The target is a CBS domain-containing protein from Gammaproteobacteria: MDVNKVMVSNVASCRHDTKLESIALMMWDNDCGCIPVVDSENKLIGIVTDRDIAMGAALQHKPLWEMTAQSICGEREVYCCKTRDDIHRALKLMQVHEVRRLPVVDSQNKLVGIISMGDVLASAEPAKDAALPLYELAAMLHAVSAHHTVPKLSASA

The starting design is a helical minibinder of 63 residues: SMVERAFRSLYAMFGGSYKAAFKFLRMVYEDVSSSLSEEERRELLSGPFGELLRAMEEAARRE

Modelled complex:
Amino acid sequence: MDVNKVMVSNVASCRHDTKLESIALMMWDNDCGCIPVVDSENKLIGIVTDRDIAMGAALQHKPLWEMTAQSICGEREVYCCKTRDDIHRALKLMQVHEVRRLPVVDSQNKLVGIISMGDVLASAEPAKDAALPLYELAAMLHAVSAHHTVPKLSASA
Amino acid sequence: SMVERAFRSLYAMFGGSYKAAFKFLRMVYEDVSSSLSEEERRELLSGPFGELLRAMEEAARRE
Repeated sequence: MDVNKVMVSNVASCRHDTKLESIALMMWDNDCGCIPVVDSENKLIGIVTDRDIAMGAALQHKPLWEMTAQSICGEREVYCCKTRDDIHRALKLMQVHEVRRLPVVDSQNKLVGIISMGDVLASAEPAKDAALPLYELAAMLHAVSAHHTVPKLSASA
Repeated sequence: SMVERAFRSLYAMFGGSYKAAFKFLRMVYEDVSSSLSEEERRELLSGPFGELLRAMEEAARRE
């Protein structure tokens, strides 16, 4: 299954000169732990994580409004996946980089979406998905959710 | 069993590394548990997902 079938296309992003204070607020507003950094042509040039902000503040001893995305991600390797990547590759990258979301780029390296671990697991189906381990994992998680979701919703209404 | 199949498949998916597969399962737990009540977390950990997580943790420790 391709990443583009699972990804979310409405993506919050920032620029190299965006202040870390603003990026932290974007994370809060979008309930996420990473914000892609793009240039004027919407090409992916970096990623800022909540861990990066915490470590940046601790190491540089500066307030978040005096630091930018550039000061955090300027020399680091940019990690992302492509629209046509397999979802298993996306999960391997998330595991390696310890992130729950990855930016998705097209063949021109332009940001087109973000894919999350939750979205991949929610998309797993035995008839449509060659990712057999994800289906069984999703089933283990779904049994708890389905058991409580249906009766709990009725009771709370 | 569903747990044994998931265990073997995740091990294979992460290139034959129990540590990598365990790290992935921890990340899955952290992502899912943020929206669960304490009782739902206990139910999850006492069921097949919890069995898988513990088995993978044990295998990762020996690796």

The site is a largely helical surface of the target, where Leu91, Met94, Met117, Leu121, Leu137, Met140 and Leu141 offer nonpolar contact, and Lys92, Gln95, Glu98, Arg100 and Glu136 offer polar groups. The binder meets it mainly through its first two helices. Below, residues numbered up to 63 are the binder's, and all higher numbers are the target's.

Every complex here is modelled, and every binding outcome is a prediction rather than a measurement. Each step is compared with the working design, the best so far, and its replacements are kept only if they improve on it.

## Step 1: Positions 14, 25 and 32

Carrying F14M+L25I+V32T, the binder is predicted to bind far more weakly than the starting design. Each new side chain keeps its predecessor's partners: Lys92 and Gln95 for Met14, Leu137 for Ile25, and Leu141 for Thr32. Elsewhere, backbone hydrogen bonds to Lys92 and Gln95 disappear, and Phe24 loses Leu137. The binder may sit less snugly, though no single replacement can be blamed.

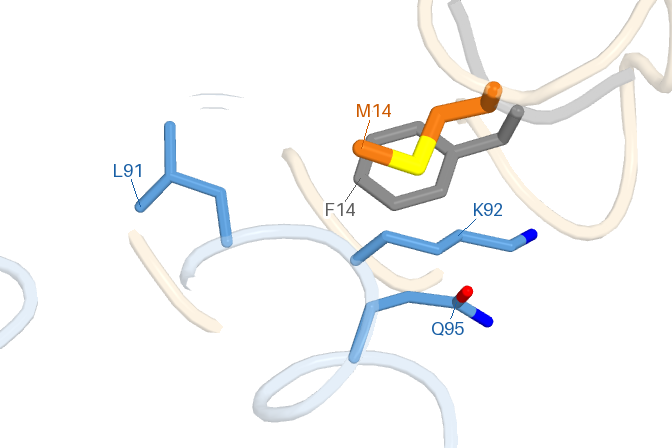
F14M beside the target's Leu91, Lys92 and Gln95, with the old side chain in gray, the new one in orange and target residues in blue. Only one of the repeated predictions is pictured each time, with dashes for its possible hydrogen bonds; the description keeps to bonds found in a majority of the models.

## Step 2: Position 24

The F24V change severely hurts predicted binding. Phe24, on helix 2, spans the target's Leu91, Gln95, Met117 and Leu137, whereas the valine variant cannot be placed reliably on the target. A short, branched side chain probably leaves empty much of the space the ring fills.

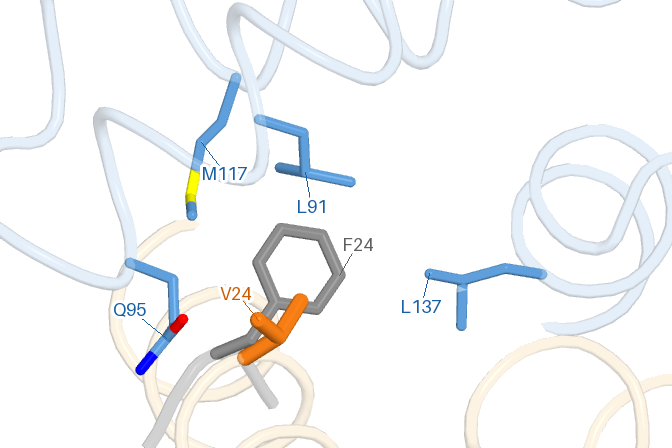
F24V with the target's Leu91, Gln95, Met117 and Leu137.

## Step 3: Position 28

Due to V28S, the modelled interaction is undermined. Val28 rests against the target's Met117, Leu121 and Leu141, while serine only grazes Met117, Leu137 and Leu141. A small hydroxyl-bearing side chain seems poorly suited to this oily patch, and new contacts from Glu40 and Glu43 to Val144 do not compensate.

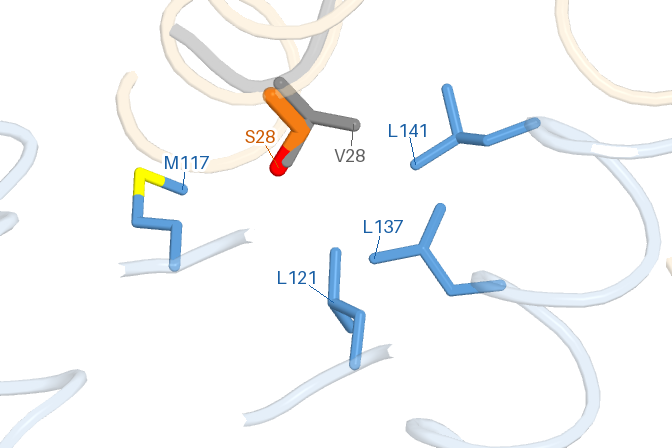
V28S with the target's Met117, Leu121, Leu137 and Leu141.

## Step 4: Position 43

The E43Q variant's predicted binding is on par with that of the working design. Glu43, on helix 3, hydrogen-bonds to the target's His148; glutamine gives this up and merely brushes Val144, which Leu36 now also meets. The bond apparently contributes little, and Glu43 stays.

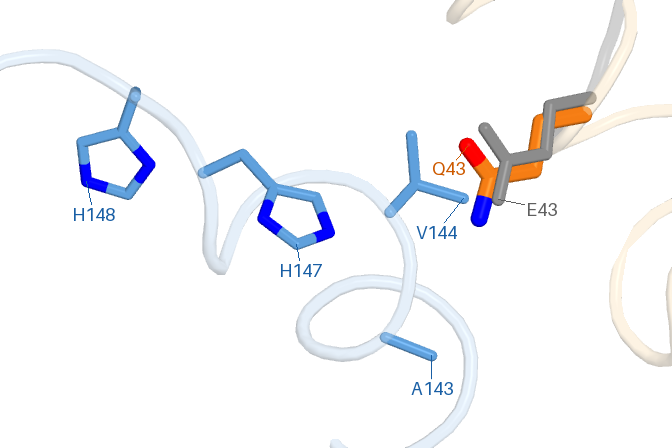
E43Q near the target's Val144, His147 and His148.

## Step 5: Position 31

Carrying D31E, the binder forms a stronger predicted interaction than the working design does. Asp31 simply lies against the target's Arg100. Glutamate forms salt bridges with Arg100 and Arg101, hydrogen-bonds to the Gly118 backbone, and contacts Met117. Neighboring Glu30 also gains a backbone hydrogen bond with Arg100. Since the charge is unchanged, the benefit probably comes from reach: an extra methylene delivers the carboxylate to its partners. D31E joins the working design.

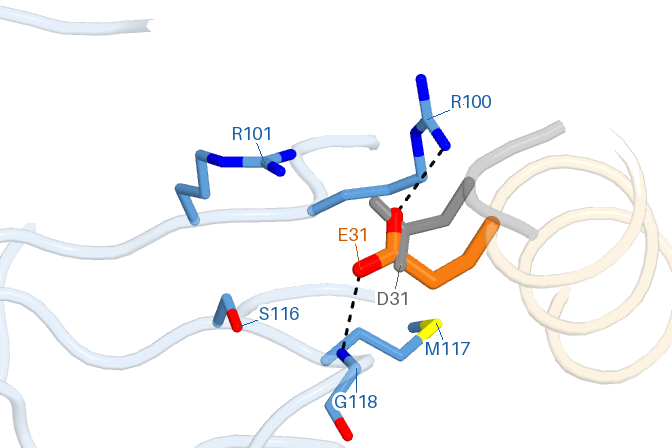
D31E with the target's Arg100, Arg101, Met117 and Gly118.

## Step 6: Positions 24, 36 and 40

The F24W+L36Y+E40R change is predicted to hurt binding badly. No dependable arrangement of the complex emerges. Tryptophan may be too bulky for the space Phe24 occupies, but arginine also reverses the charge of Glu40, a hydrogen-bond partner of the target's His148. Leu36, in a loop, has no consistent contact to lose. The effects cannot be separated.

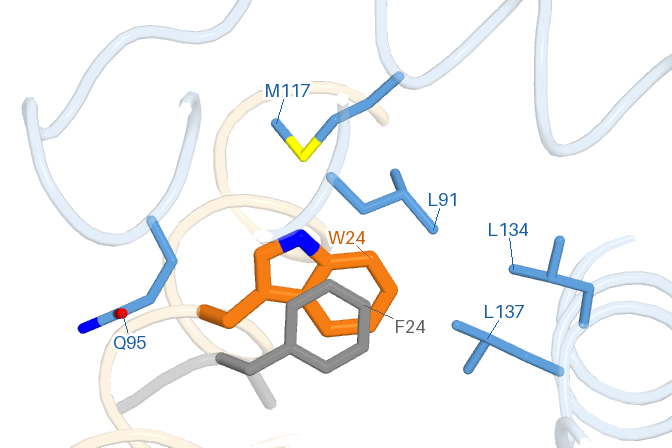
F24W with the target's Leu91, Gln95, Met117 and Leu137.

## Step 7: Positions 6, 8 and 13

Due to A6T+R8E+M13I, the computed interaction is greatly undermined. Thr6 hydrogen-bonds to the target's Glu136, and position 8 stays clear of the interface. Where Met13 lies across His88, Leu91 and Lys92, isoleucine keeps His88 and makes a backbone hydrogen bond with Lys92, but loses Leu91. Hydrogen bonds from helix 2 to Gln95, Arg100 and Gly118 vanish too, suggesting that changes in helix 1 disturb its neighbor's fit.

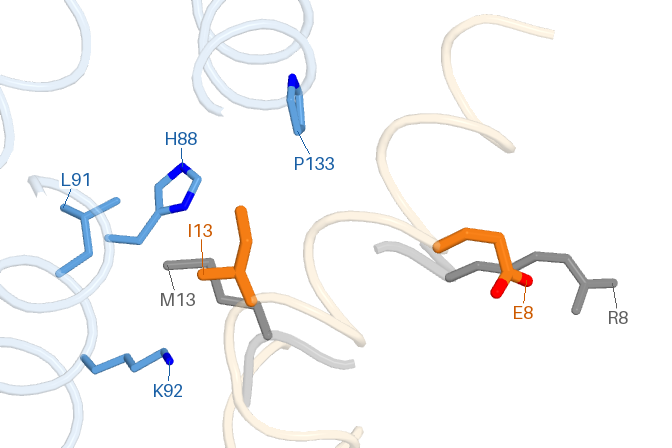
M13I and R8E, shown with the target's His88, Leu91, Lys92 and Pro133.

## Step 8: Positions 30, 34 and 44

For the E30Y+S34E+L44V variant, predicted binding is weaker than that of the working design. Tyr30 preserves the backbone hydrogen bond with the target's Arg100, and Glu34 adds a salt bridge to it. However, Val44 retains only Val144, where leucine also reaches Leu141. Val28 loses Leu141 as well, and Phe24 loses Leu137. The lost nonpolar contact plausibly outweighs the new ion pair.

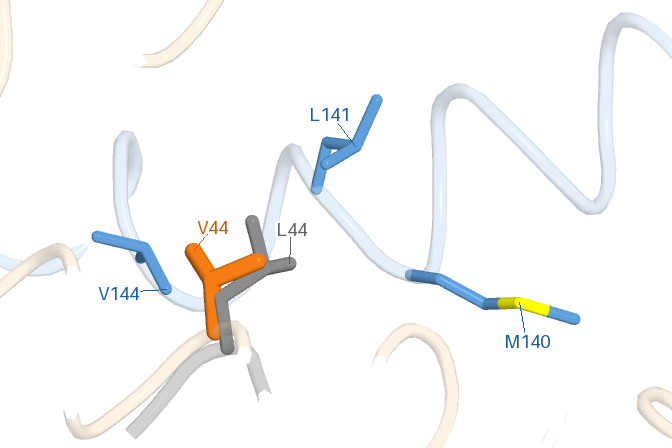
L44V with the target's Met140, Leu141 and Val144.

## Step 9: Position 14

Carrying F14K, the binder is expected to bind far more weakly than the working design. Phe14 lies against the target's Lys92 and Gln95; with lysine, the binder's placement becomes uncertain. An aromatic face can cover the hydrocarbon stems of such polar residues. Lysine lacks that face and may also be repelled by Lys92.

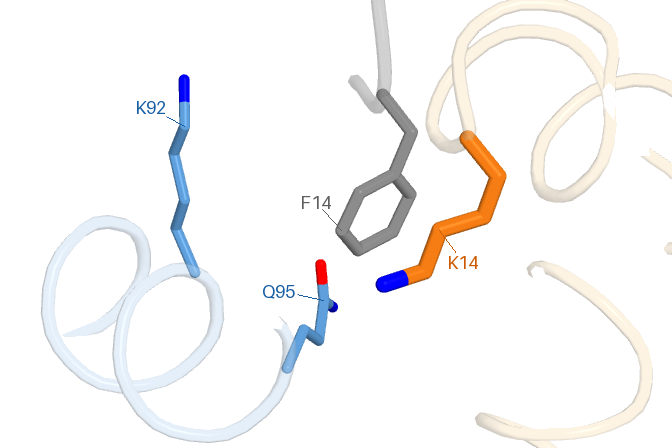
F14K beside the target's Lys92 and Gln95.

## Step 10: Positions 14, 25 and 31

The F14D+L25F+E31I change sharply hurts predicted binding. The modelled complex is too uncertain to yield contacts. Isoleucine cannot reproduce the salt bridges of Glu31, aspartate removes the ring at 14, and phenylalanine adds bulk where Leu25 skims the target's Leu137. With either charge at position 14 appearing in a weaker variant, loss of the ring is a plausible common factor, though this step cannot isolate it.

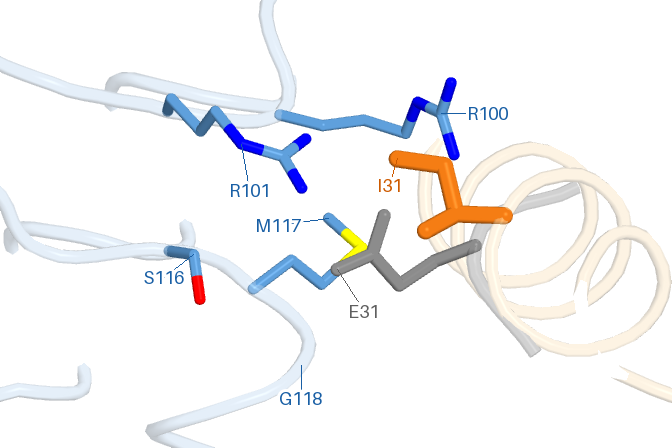
E31I, overlaid on the earlier design's pose, with the target's Arg100, Arg101, Met117 and Gly118.

## Step 11: Position 43

With E43L, the predicted interaction is essentially undisturbed. Glutamate and leucine alike make only glancing contact with the target's Val144. Acidic, neutral polar and nonpolar side chains all fare similarly here, as befits the edge of an interface. Glu43 again stays.

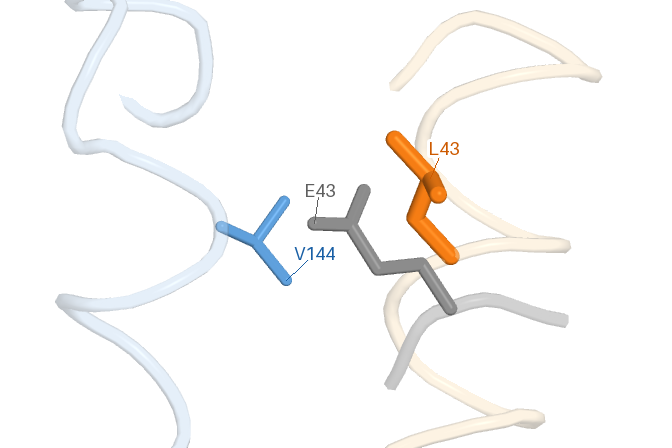
E43L beside the target's Val144.

## Step 12: Positions 13, 30 and 49

The M13R+E30R+F49Q variant has much weaker predicted binding than the working design. It finds no well-defined position on the target, so any explanation rests on the old contacts. The arginines would bring positive charge near the target's Lys92 and Arg100, while glutamine removes the helix 4 ring that covers Leu137, Met140 and Leu141. Any of these could be costly.

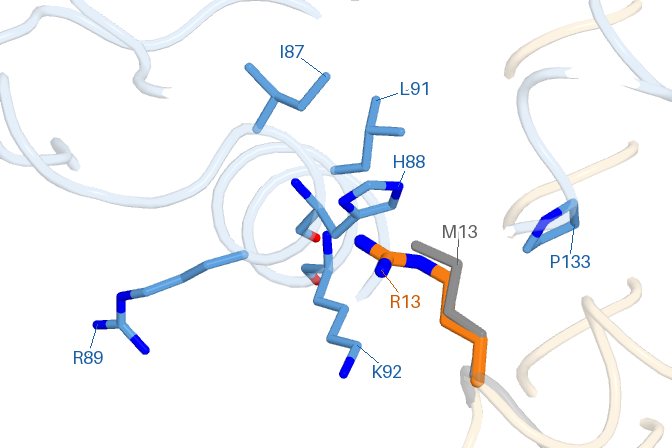
M13R, overlaid on the earlier design's pose, with the target's His88, Arg89, Leu91 and Lys92.

## Step 13: Positions 2, 5 and 23

Carrying M2N+R5T+K23L, the binder forms a far weaker modelled interaction than the working design does. Asn2 keeps the target's Glu136 but loses Met140, and Thr5 cannot replace the salt bridge from Arg5 to Glu136. Leu23 gives up lysine's salt bridge with Glu98 and its hydrogen bond to the Gln95 backbone. Releasing both acidic partners together may account for much of the loss.

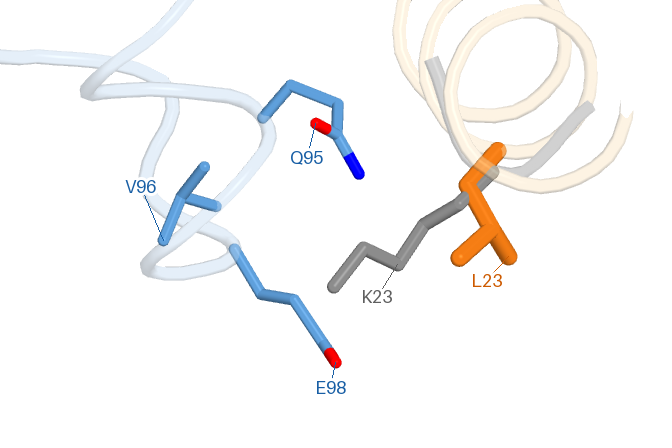
K23L with the target's Gln95, Val96 and Glu98.

## Step 14: Positions 6, 13 and 44

The A6S+M13F+L44I change helps predicted binding. Phe13 keeps the target's His88 and Lys92 and trades Leu91 for Ala131 and Leu132 in a nearby loop. Ser6 meets that loop at Pro133, Phe24 exchanges Leu137 for Leu132, and Ile44 preserves leucine's contacts. Broader coverage of the loop may explain the gain, which comes even though Arg5 loses its salt bridge and Phe14 loses Lys92. The credit cannot be divided, and all three replacements are carried forward.

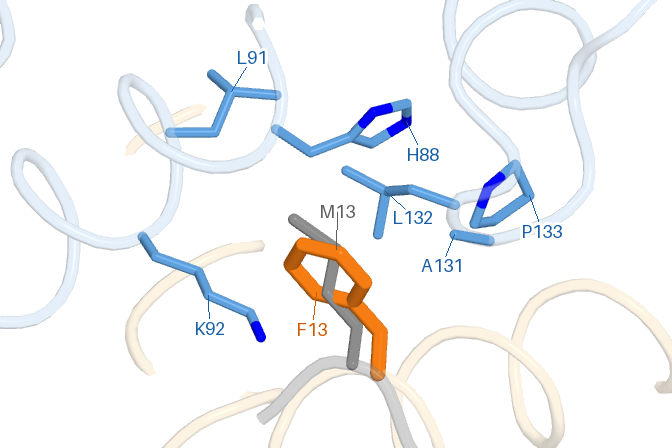
M13F with the target's His88, Leu91, Lys92, Ala131 and Leu132.

## Step 15: Positions 19, 23 and 28

Due to K19R+K23T+V28M, the predicted interaction is reinforced. Met28 keeps valine's contacts with the target's Met117 and Leu121 and extends to Leu137 and Leu141, while Leu10 also gains Leu137. Thr23 still touches Glu98, and Arg26 takes over the salt bridge. Position 19 has no lasting contact before or after. Fuller filling of the nonpolar patch would fit the opposite result with serine at 28, although V28M is not tested alone. The working design adopts all three.

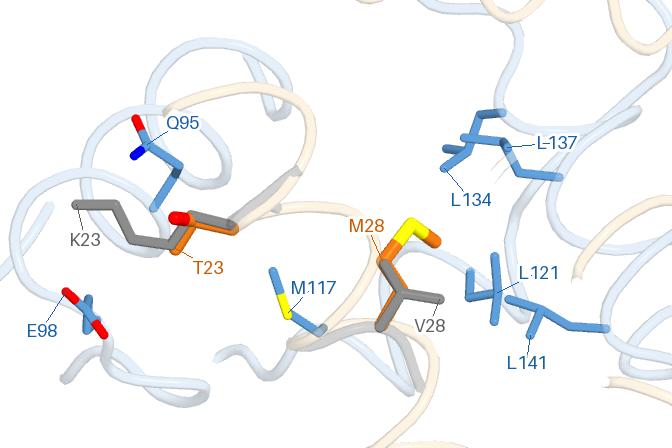
V28M and K23T with the target's Glu98, Met117, Leu121, Leu137 and Leu141.

## Step 16: Positions 6, 24 and 30

For the S6L+F24L+E30N variant, computed binding is far weaker than that of the working design. Leu6 makes fuller contact with the target's Pro133, Glu136 and Met140, and the Arg5 salt bridge returns. But Leu24 retains only Gln95, losing Leu91, Met117 and Leu132, and Asn30 drops the backbone hydrogen bond with Arg100. Together with the valine and tryptophan variants, this suggests a close fit for phenylalanine at 24.

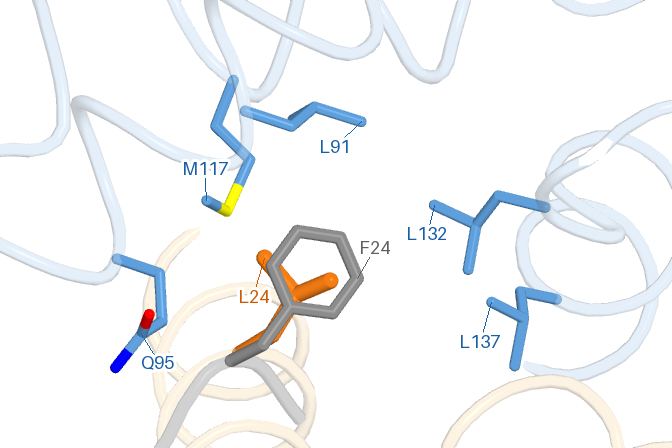
F24L with the target's Leu91, Gln95, Met117 and Leu132.

## Step 17: Positions 10, 14 and 25

Carrying L10N+F14V+L25M, the binder is predicted to hold the target much more weakly than the working design does. Asn10 leaves the target's Leu137 and only brushes Pro133. Val14 still meets Gln95 and Met25 rests on Leu137, but the binder shifts, and Phe13 loses His88 and Ala131 while gaining Leu91. Removing nonpolar bulk from helix 1 may unseat it.

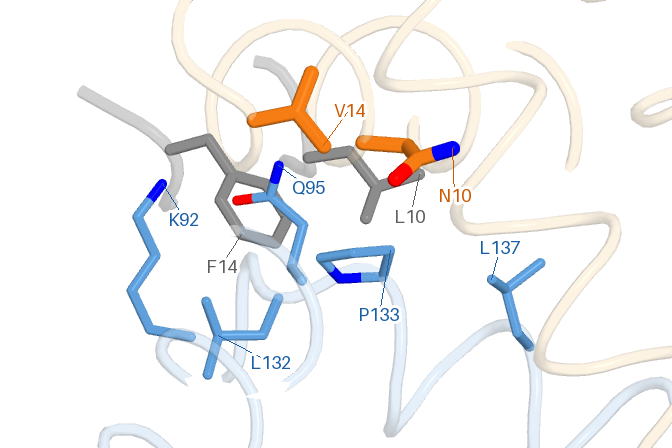
L10N and F14V with the target's Lys92, Gln95, Pro133 and Leu137.

## Step 18: Position 25

The L25E change greatly hurts predicted binding. Leu25 has only slight contact with the target's Leu137, yet the glutamate variant has no reliably modelled complex. That contact alone does not explain the loss. Leucine may support the binder's own fold, or a charge may be poorly tolerated in these nonpolar surroundings.

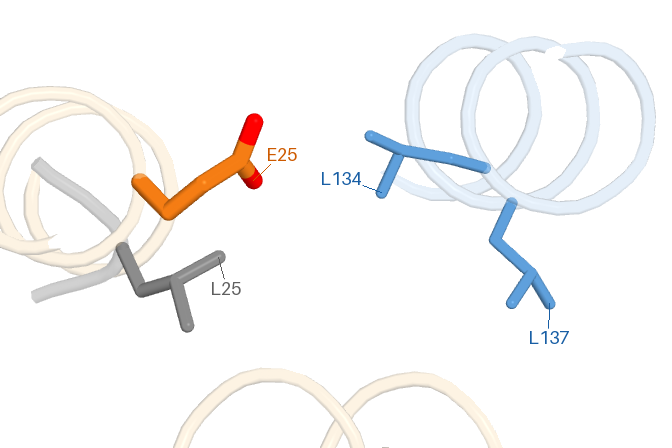
L25E with the target's Leu134 and Leu137.

## The resulting design

The best design overall is the one from step 15: SMVERSFRSLYAFFGGSYRAAFTFLRMMYEEVSSSLSEEERREILSGPFGELLRAMEEAARRE

It carries A6S+M13F+K19R+K23T+V28M+D31E+L44I. Its interface is modelled with confidence, and its predicted binding is far stronger than that of the starting design.

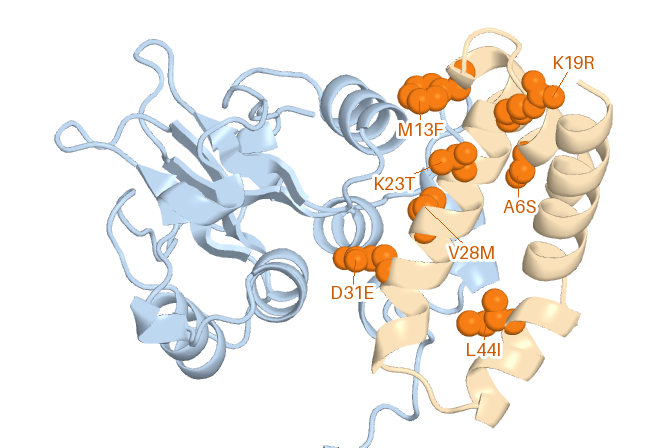
The whole final complex, with the target in pale blue, the binder in pale orange and the side chains that differ from the start as orange spheres.

## What the target asks of a binder

The predictions favor a well-filled nonpolar center on helix 2. Phe24 covers the target's Leu91, Met117 and Leu132, while Met28 spans Met117, Leu121, Leu137 and Leu141. Met27, never varied, lies alongside. On helix 1, they favor aromatic rings at 14, against Gln95, and probably at 13, toward the Ala131–Leu132 loop. Ile44 and Phe49 extend the cover over Leu141, although neither is tested in isolation.

Among polar contacts, the clearest preference is for glutamate at 31, long enough to pair with Arg100 and reach the Gly118 backbone. A basic partner for Glu98 is present throughout the working designs, at either 23 or 26. Position 43 accepts varied chemistry.

The predictions argue against shrinking Phe24, putting a small polar residue at 28, or introducing charge at 14 or 25. Leucine is best retained at 25 despite its slight contact. Added salt bridges and hydrogen bonds do not rescue the variants here that also lose nonpolar fit.